# Minibinder replacements against a Vibrio ribosomal subunit interface protein

The target was the ribosomal subunit interface protein from Vibrio.

Target sequence: MNINFNTQSIVLSESMRSHCVTKADHLFALHPQATEIFVSIIHHRSYGQYDVELKVHAEHQWCFVKHSGDEFYHVAAEAFSAMTQKLRKQKTKAKKELRDHSLEVEHDE

Starting binder sequence: LPAEFERYLREFSPEQQRLMRRAYRAAPLPEMRARLRRYARVVAKMYRQNPEEAEGGGEELRQDIADIFEYYQ

Co-folded model of the target and the binder:
Amino acid sequence: MNINFNTQSIVLSESMRSHCVTKADHLFALHPQATEIFVSIIHHRSYGQYDVELKVHAEHQWCFVKHSGDEFYHVAAEAFSAMTQKLRKQKTKAKKELRDHSLEVEHDE
Amino acid sequence: LPAEFERYLREFSPEQQRLMRRAYRAAPLPEMRARLRRYARVVAKMYRQNPEEAEGGGEELRQDIADIFEYYQ
């Protein structure tokens, strides 16, 4: 499991870092096909906004989500939730396509 | 059930505990049971660190269990 942080205009506290690591561990425990995550965090001090962007490599593809808001822990939680859903939909779509190919073969018989 | 698995489930709600036990008993492969134990360990840690995560009910857990089972089909 590879977790990479990239930060701009913010120094992550141990609490902030541990929160993201715990969320990433949950993601990898559910989606073992995921191999790497990049966590990019930007703090826009002039208007008090955090951007959290996640990039996850899974199934030879990169998945992206970005969430923004006033409170870091909420923004991070929403970003990880969105990534979990995206990876779930990617897996369901791939399985449906495989099943459809099997039906096509059976009908050719 | 393994004692460590039951220990992890202490952090889960009663409904979530029932779902996890049912899934563990239904898993036919040792590999699936090991995946469920690892999943429970990670989620218990998450619930311990942020109890609000456990208040979400059983729907996300049910979907996660389904995803684990589908992986081995």
């Amino acid at each position: 499991m590879n977790i990479n942080f990239n930060t701009q205009s913010i120094v992550l506290s141990e609490s902030m870092r541990s929160h993201c690591v715990t969320k990433a561990d949950h993601l990898f425990a559910l989606h073992p096909q995921a191999t790497e995550i990049f966590v990019s965090i930007i703090h826009h001090r002039s208007y008090g906004q955090y951007d959290v962007e996640l990039k996850v490599h899974a199934e030879h593809q990169w998945c992206f989500v970005k969430h923004s808001g006033d409170e870091f822990y909420h923004v991070a939680a929403e970003a990880f939730s969105a990534m979990t859903q995206k990876l779930r939909k990617q897996k369901t779509k791939a399985k449906k396509e495989l099943r459809d190919h099997s039906l096509e073969v059976e009908h050719d018989e | 059930l393994p004692a460590e698995f039951e220990r992890y489930l202490r952090e889960f709600s009663p409904e979530q505990q029932r779902l996890m036990r049912r899934a563990y008993r239904a898993a036919p492969l040792p590999e699936m049971r090991a995946r469920l134990r690892r999943y429970a360990r990670v989620v218990a840690k998450m619930y311990r660190q942020n109890p609000e995560e456990a208040e979400g009910g059983g729907e996300e857990l049910r979907q996660d269990i389904a995803d684990i089972f589908e992986y081995y089909q």

All structures and effects on binding described here were computed predictions, presumably reasonable guesses but never measured.

## Binder helices 3 and 5

The first candidate, M46F with D64E, was a poorer predicted binder than the starting design, which remained the baseline. It put an aromatic ring in binder helix 3 and a longer acid in helix 5. Neither design could be placed reliably on the target, so no contacts explained the difference.

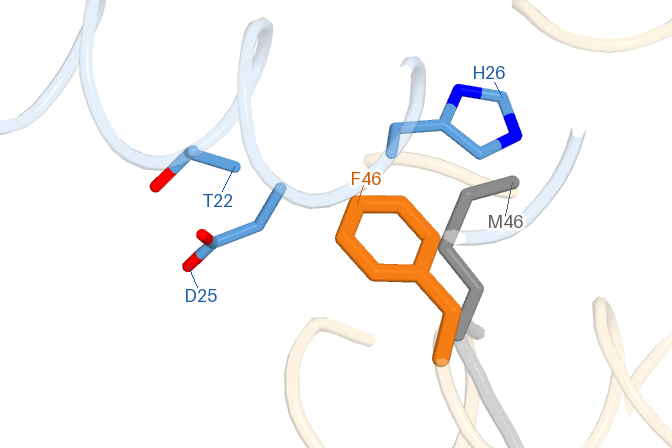
M46F near target Thr22, Asp25 and His26, with the earlier binder overlaid on the new pose, the old side chain gray, the new one orange and target residues blue. Each close-up shows one of several predicted models, with close polar atoms joined by dashes; the discussion ignores those that don't recur across predictions.

M46L with Q63K also gave a predicted loss. Leucine kept binder position 46 hydrophobic but added a branch, while lysine brought a positive charge to helix 5. The binder's placement stayed uncertain, as did the cause.

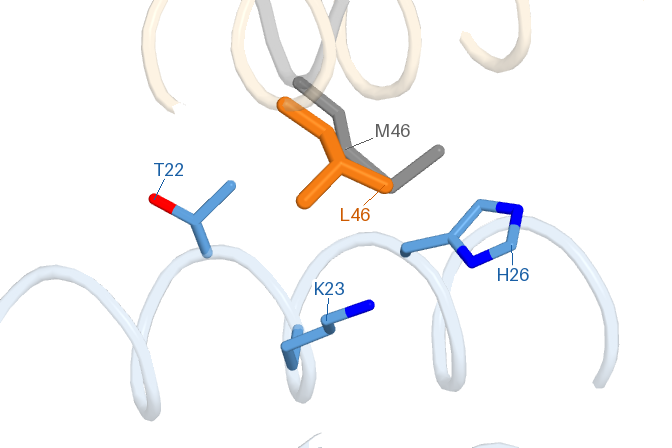
M46L with target Thr22, Lys23 and His26.

R38F with V42I, both in helix 3, produced a large predicted gain and became the baseline. The binder now took up a well-defined position, its Phe38 lying against target Phe28 and Ala29 and its Ile42 against target Asp25 and His26. Trading a flexible cation for an aromatic ring plausibly suited that nonpolar spot on the target helix, and isoleucine offered slightly more packing surface than valine. Their separate contributions were unknown.

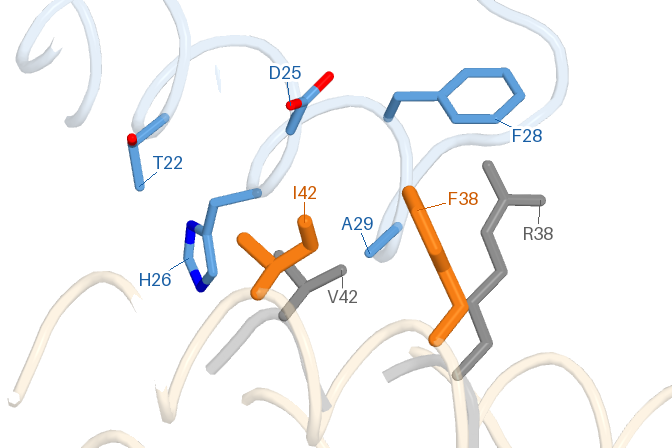
R38F and V42I with target Thr22, Asp25, His26, Phe28 and Ala29.

The candidate carrying M46D and I68L was a much poorer predicted binder. In the baseline, binder Met46 had rested against target Thr22 and His26, and binder Ile68 against target Leu30; afterward, no reliable placement remained. A short, charged aspartate probably substituted badly for methionine in a packed site, though the altered branching at position 68 may also have mattered.

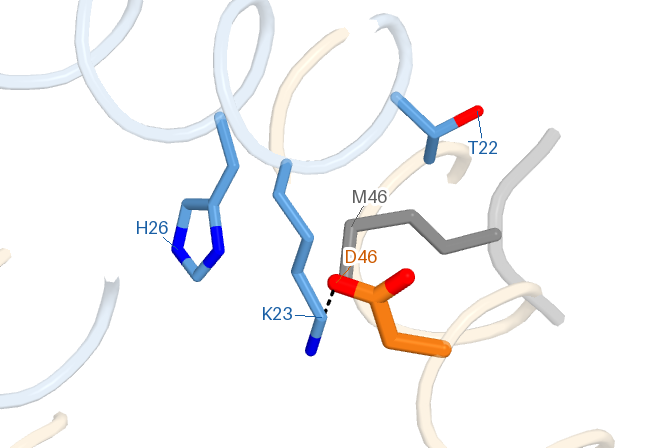
M46D beside target Thr22, Lys23 and His26.

Combining R35Y, I42Y and Q63W led to a large predicted loss. Binder Arg35 had contacted target Ala29 and Pro32, binder Ile42 had met target Asp25 and His26, and binder Gln63 had leaned on target Arg88. With bulky aromatics at all three positions, the arrangement of the complex became uncertain. Crowding was a possible cause, particularly where tyrosine replaced the compact isoleucine.

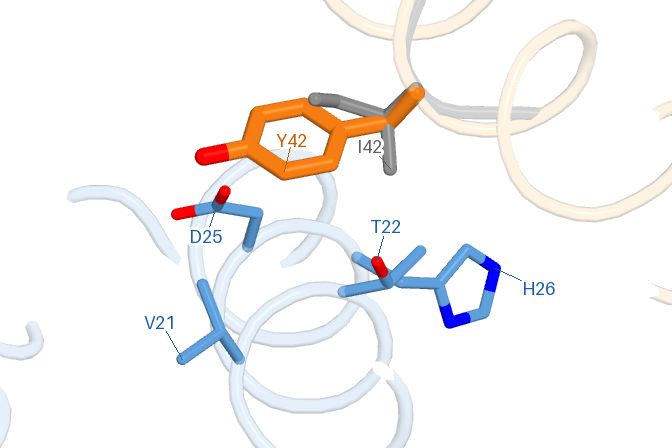
I42Y overlaid on the earlier pose, near target Val21, Thr22, Asp25 and His26.

F38L, Y39R and K45M together made a far poorer predicted binder, with no dependable position on the target. Binder Phe38 had covered target Phe28 and Ala29, and binder Tyr39 had spanned target His26, Ala29 and Leu30, whereas binder Lys45 had only grazed target Thr22. Removing both rings and bringing a charge to this largely nonpolar patch seemed the likeliest explanation.

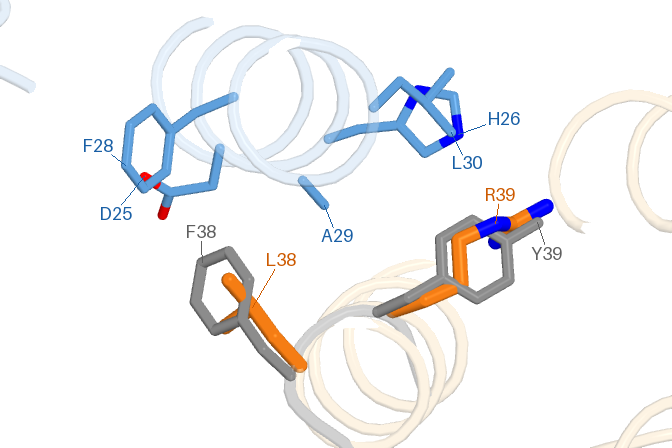
F38L and Y39R overlaid on the earlier pose, with target His26, Phe28, Ala29 and Leu30.

## Around target Ala29 and Pro32

R35K, K45Y and Y71L resulted in a predicted loss. Binder Lys35 hydrogen-bonded to the backbone of target Ala29, replacing arginine's packing against Ala29 and Pro32. Binder Tyr45 made fuller contact with target Thr22, and binder Asp64 gained a salt bridge to target Arg88. However, binder Leu71 kept only target Pro32, where tyrosine had also reached Lys91. Elsewhere, binder Phe38 lost target Phe28, binder Tyr39 lost target Ala29, and binder Asp67 lost its backbone hydrogen bond with target Lys91. The new contacts apparently did not compensate.

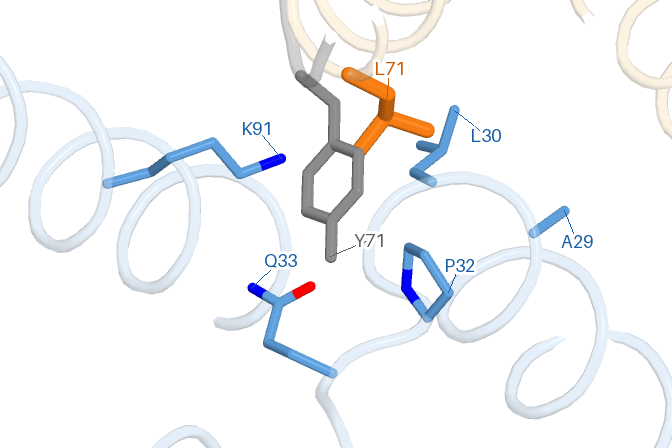
Y71L with target Leu30, Pro32, Gln33 and Lys91.

E11G with R35A gave a better predicted binder, and both replacements entered the baseline. Binder position 11, in helix 1, had no persistent target contact before or after, and Ala35 gave up arginine's contacts with target Ala29 and Pro32. The contacts did not explain the gain, but a long side chain at position 35 was evidently dispensable.

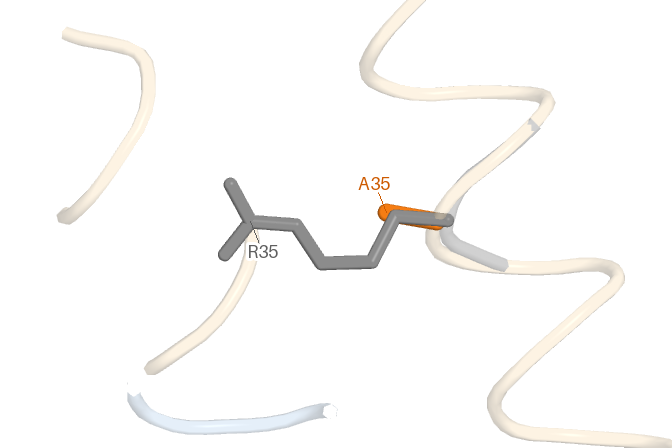
R35A with the earlier binder overlaid on the new pose and no target residue near enough to draw.

## Along the target helices, from Ser18 to Leu30 and around Arg88

A large predicted loss followed D64N, E70I and Y72F. Binder Asn64 stayed against target Leu30 but lacked aspartate's hydrogen bond to target His26. Binder Ile70 still met target Lys95, without the backbone hydrogen bond seen with glutamate, and binder Phe72 lost tyrosine's faint contact with target Pro32. Removing two acids near basic target residues may have been costly, along with the lost hydrogen bonds.

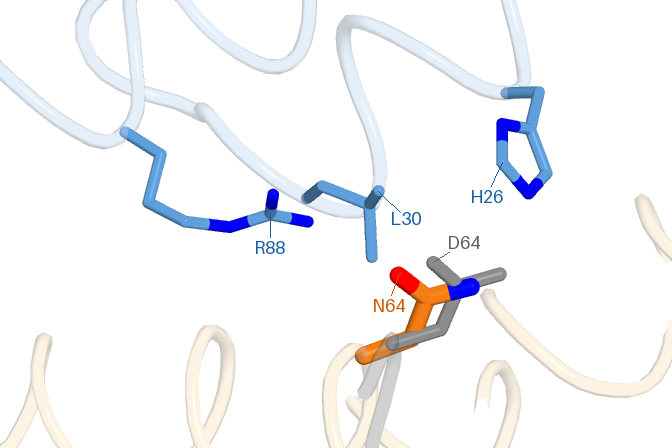
D64N with target His26, Leu30 and Arg88.

D67P with I68R made a much poorer predicted binder. Binder Asp67 had formed a salt bridge with target Arg88, and binder Ile68 had made hydrophobic contact with target Leu30; the candidate could not be placed with confidence. Proline removed the acid and may have distorted helix 5, since it cannot donate a backbone hydrogen bond. Arginine, meanwhile, put a charge where a nonpolar contact had been.

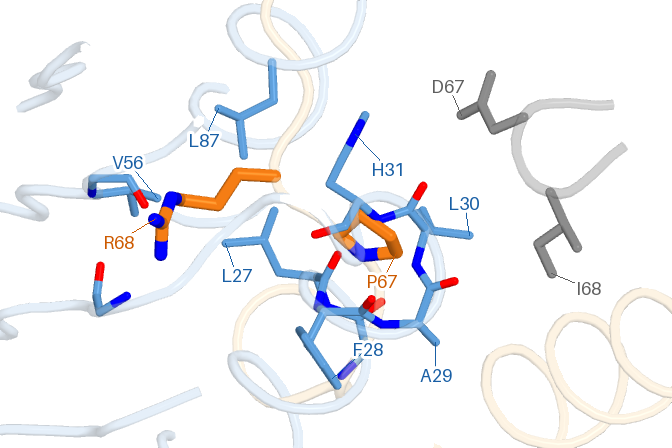
D67P and I68R overlaid on the earlier pose, with target residues including His26, Leu30, His31 and Leu87.

For F38M with E70K, the outcome was a predicted loss. Binder Met38 retained target Ala29 but not Phe28, and binder Tyr39 lost target Ala29. Binder Lys70 merely brushed target Thr92, whereas glutamate had engaged target Lys95. Methionine may have covered the patch less well than a flat ring, and the charge reversal may have turned position 70 away from the target lysine.

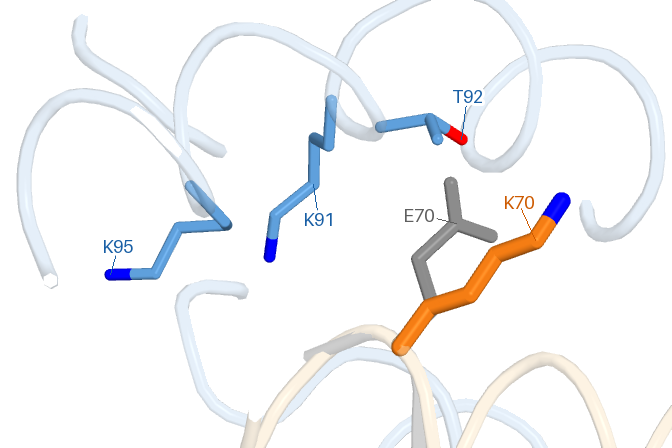
E70K near target Lys91, Thr92 and Lys95.

Q49N with D64Y brought a large predicted loss and left the binding geometry unresolved. Binder Gln49 had hydrogen-bonded to target Ser18 and Thr22, and asparagine, one methylene shorter, perhaps could not reach them. Binder Asp64 had bonded to target His26 while touching Leu30, a site that may have been too tight for tyrosine.

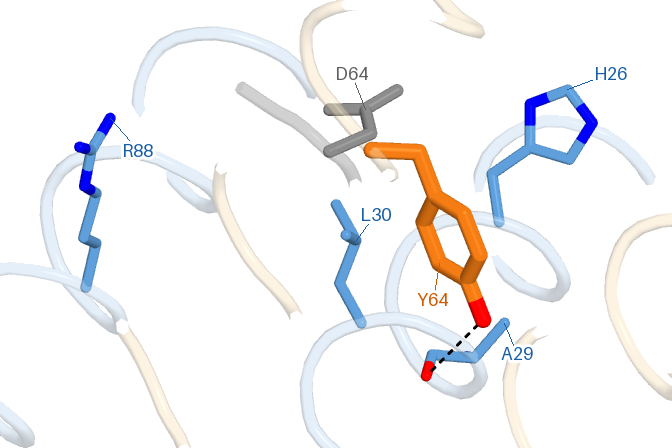
D64Y with target His26, Ala29, Leu30 and Arg88.

The candidate with Q49F, D67S and Y71L was a far poorer predicted binder, again without a trustworthy placement. Phenylalanine could not supply binder Gln49's hydrogen bonds to target Ser18 and Thr22, and serine could not preserve the salt bridge to target Arg88. Leucine removed the ring that had lain against target Pro32. Any of these could have contributed.

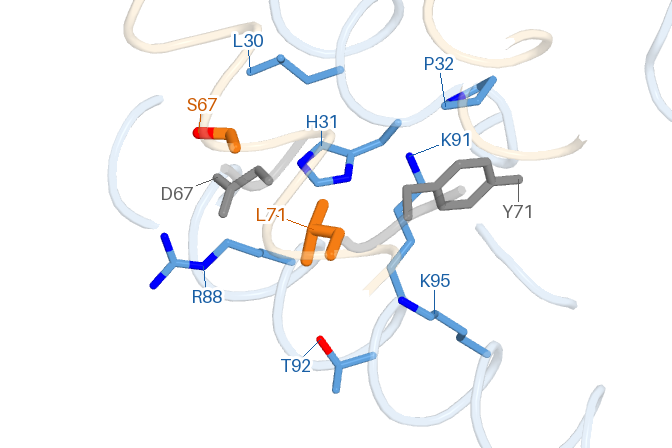
D67S and Y71L with target Leu30, Pro32, Arg88 and Lys91.

Pairing F38V with Y71W yielded a large predicted loss. Binder Trp71 extended tyrosine's contact with target Pro32 to His31, Gln33 and Lys91, and hydrogen-bonded to the backbone of target Leu30. Yet binder Val38 no longer held target Phe28 or Ala29, and binder Tyr39 also lost Ala29. This suggested that extra contacts on the target loop could not offset weaker packing by helix 3, although tryptophan was never tested alone.

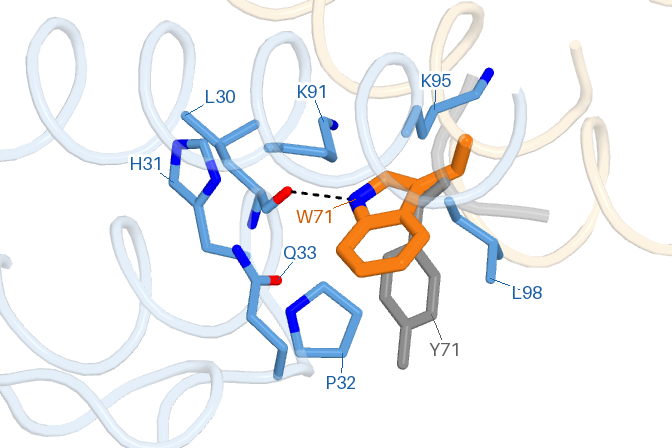
Y71W with target Leu30, His31, Pro32, Gln33 and Lys91.

## The binder's C-terminus

Y72R with Q73E was a poorer predicted binder. Binder Tyr72 had lightly touched target Pro32, and arginine made similarly marginal contacts with target Ala29 and Pro32. Binder Glu73 lost glutamine's glancing contact with target Lys95, despite its complementary charge. These small changes did not clearly explain the result.

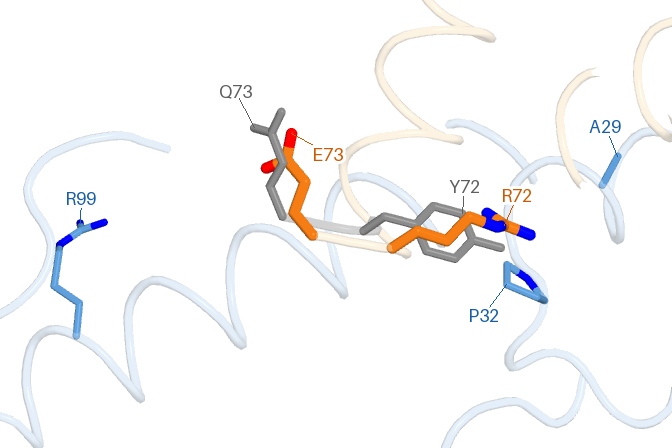
Y72R and Q73E near target Ala29, Pro32 and Arg99.

E70Y with Q73E likewise gave a predicted loss. Binder Tyr70 kept the packing and backbone hydrogen bond with target Lys95 and added contacts with target Lys91 and Thr92, while binder position 73 still only skimmed Lys95. The broader contact left the loss unexplained. Either removing the acid at 70 or adding one at 73 could have been responsible.

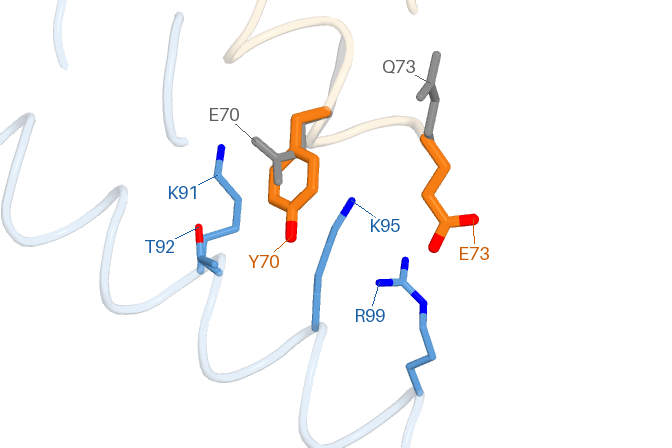
E70Y and Q73E with target Lys91, Thr92, Lys95 and Arg99.

## Around target His19, Lys23 and His26

V43T, E53D and G58A made a better predicted binder and were carried forward. Binder Thr43 settled against target His26, which valine had hardly reached. In helix 4, binder Asp53 kept glutamate's salt bridge to target Lys23, added packing against it and hydrogen-bonded to target His19. Binder position 58 remained out of steady contact, though alanine may have stabilized its helix.

Elsewhere, binder Met46 gained contact with target Lys23, and binder Gln49 gained packing and a hydrogen bond with target His19. In exchange, binder Phe38 lost target Phe28, and binder Asp64 lost its bond to target His26. The shorter acid may have allowed a closer fit at this end of the interface, but no replacement could be credited individually.

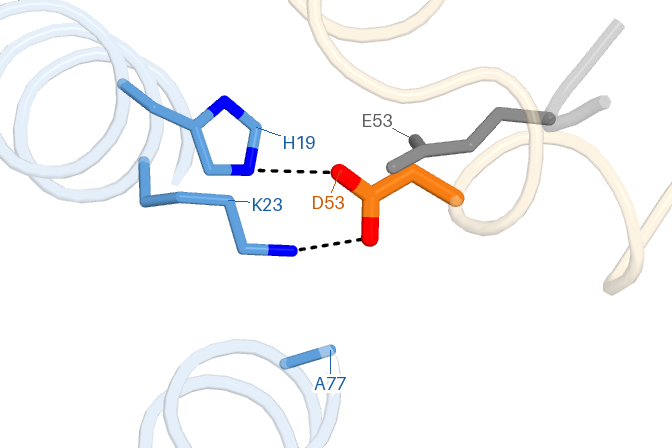
E53D with target His19, Lys23 and Ala77.

## The whole interface

That candidate was the best overall, carrying E11G, R35A, R38F, V42I, V43T, E53D and G58A. It was a far better predicted binder than the start, with a confidently modelled interface.

Final binder sequence: LPAEFERYLRGFSPEQQRLMRRAYRAAPLPEMRAALRFYARITAKMYRQNPEDAEGGAEELRQDIADIFEYYQ

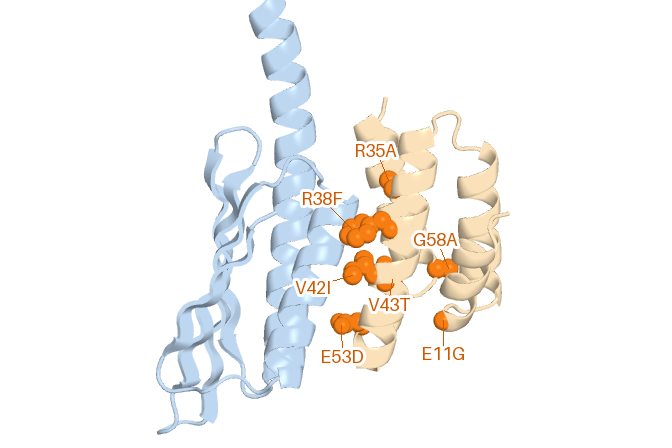
The final complex, with the target pale blue, the binder pale orange and side chains differing from the start as orange spheres.

The predictions favored a mostly nonpolar face on binder helix 3, set against the target helix from Thr22 to Leu30: aromatics at 38 and 39, isoleucine at 42, a small threonine at 43 and a flexible methionine at 46. Binder helix 5 extended this surface, with Ile68 against target Leu30 and Tyr71 against target Pro32.

Around that core, they favored matched polar groups: binder Gln49 for target Ser18, His19 and Thr22, binder Asp53 for target His19 and Lys23, and binder Asp67 for target Arg88. Binder Glu52 hydrogen-bonded to target His74 but sat near the like charge of target Glu71, and was never varied.

Since replacements always came in groups, the warnings remained inferences. The predictions disfavored candidates with smaller side chains at binder position 38, charges at 39, 46 or 68, tyrosine at 42, or the loss of Gln49, Tyr71 or the original acids at 64, 67 and 70. Added contacts at the edge brought no predicted gain when packing at the center was lost.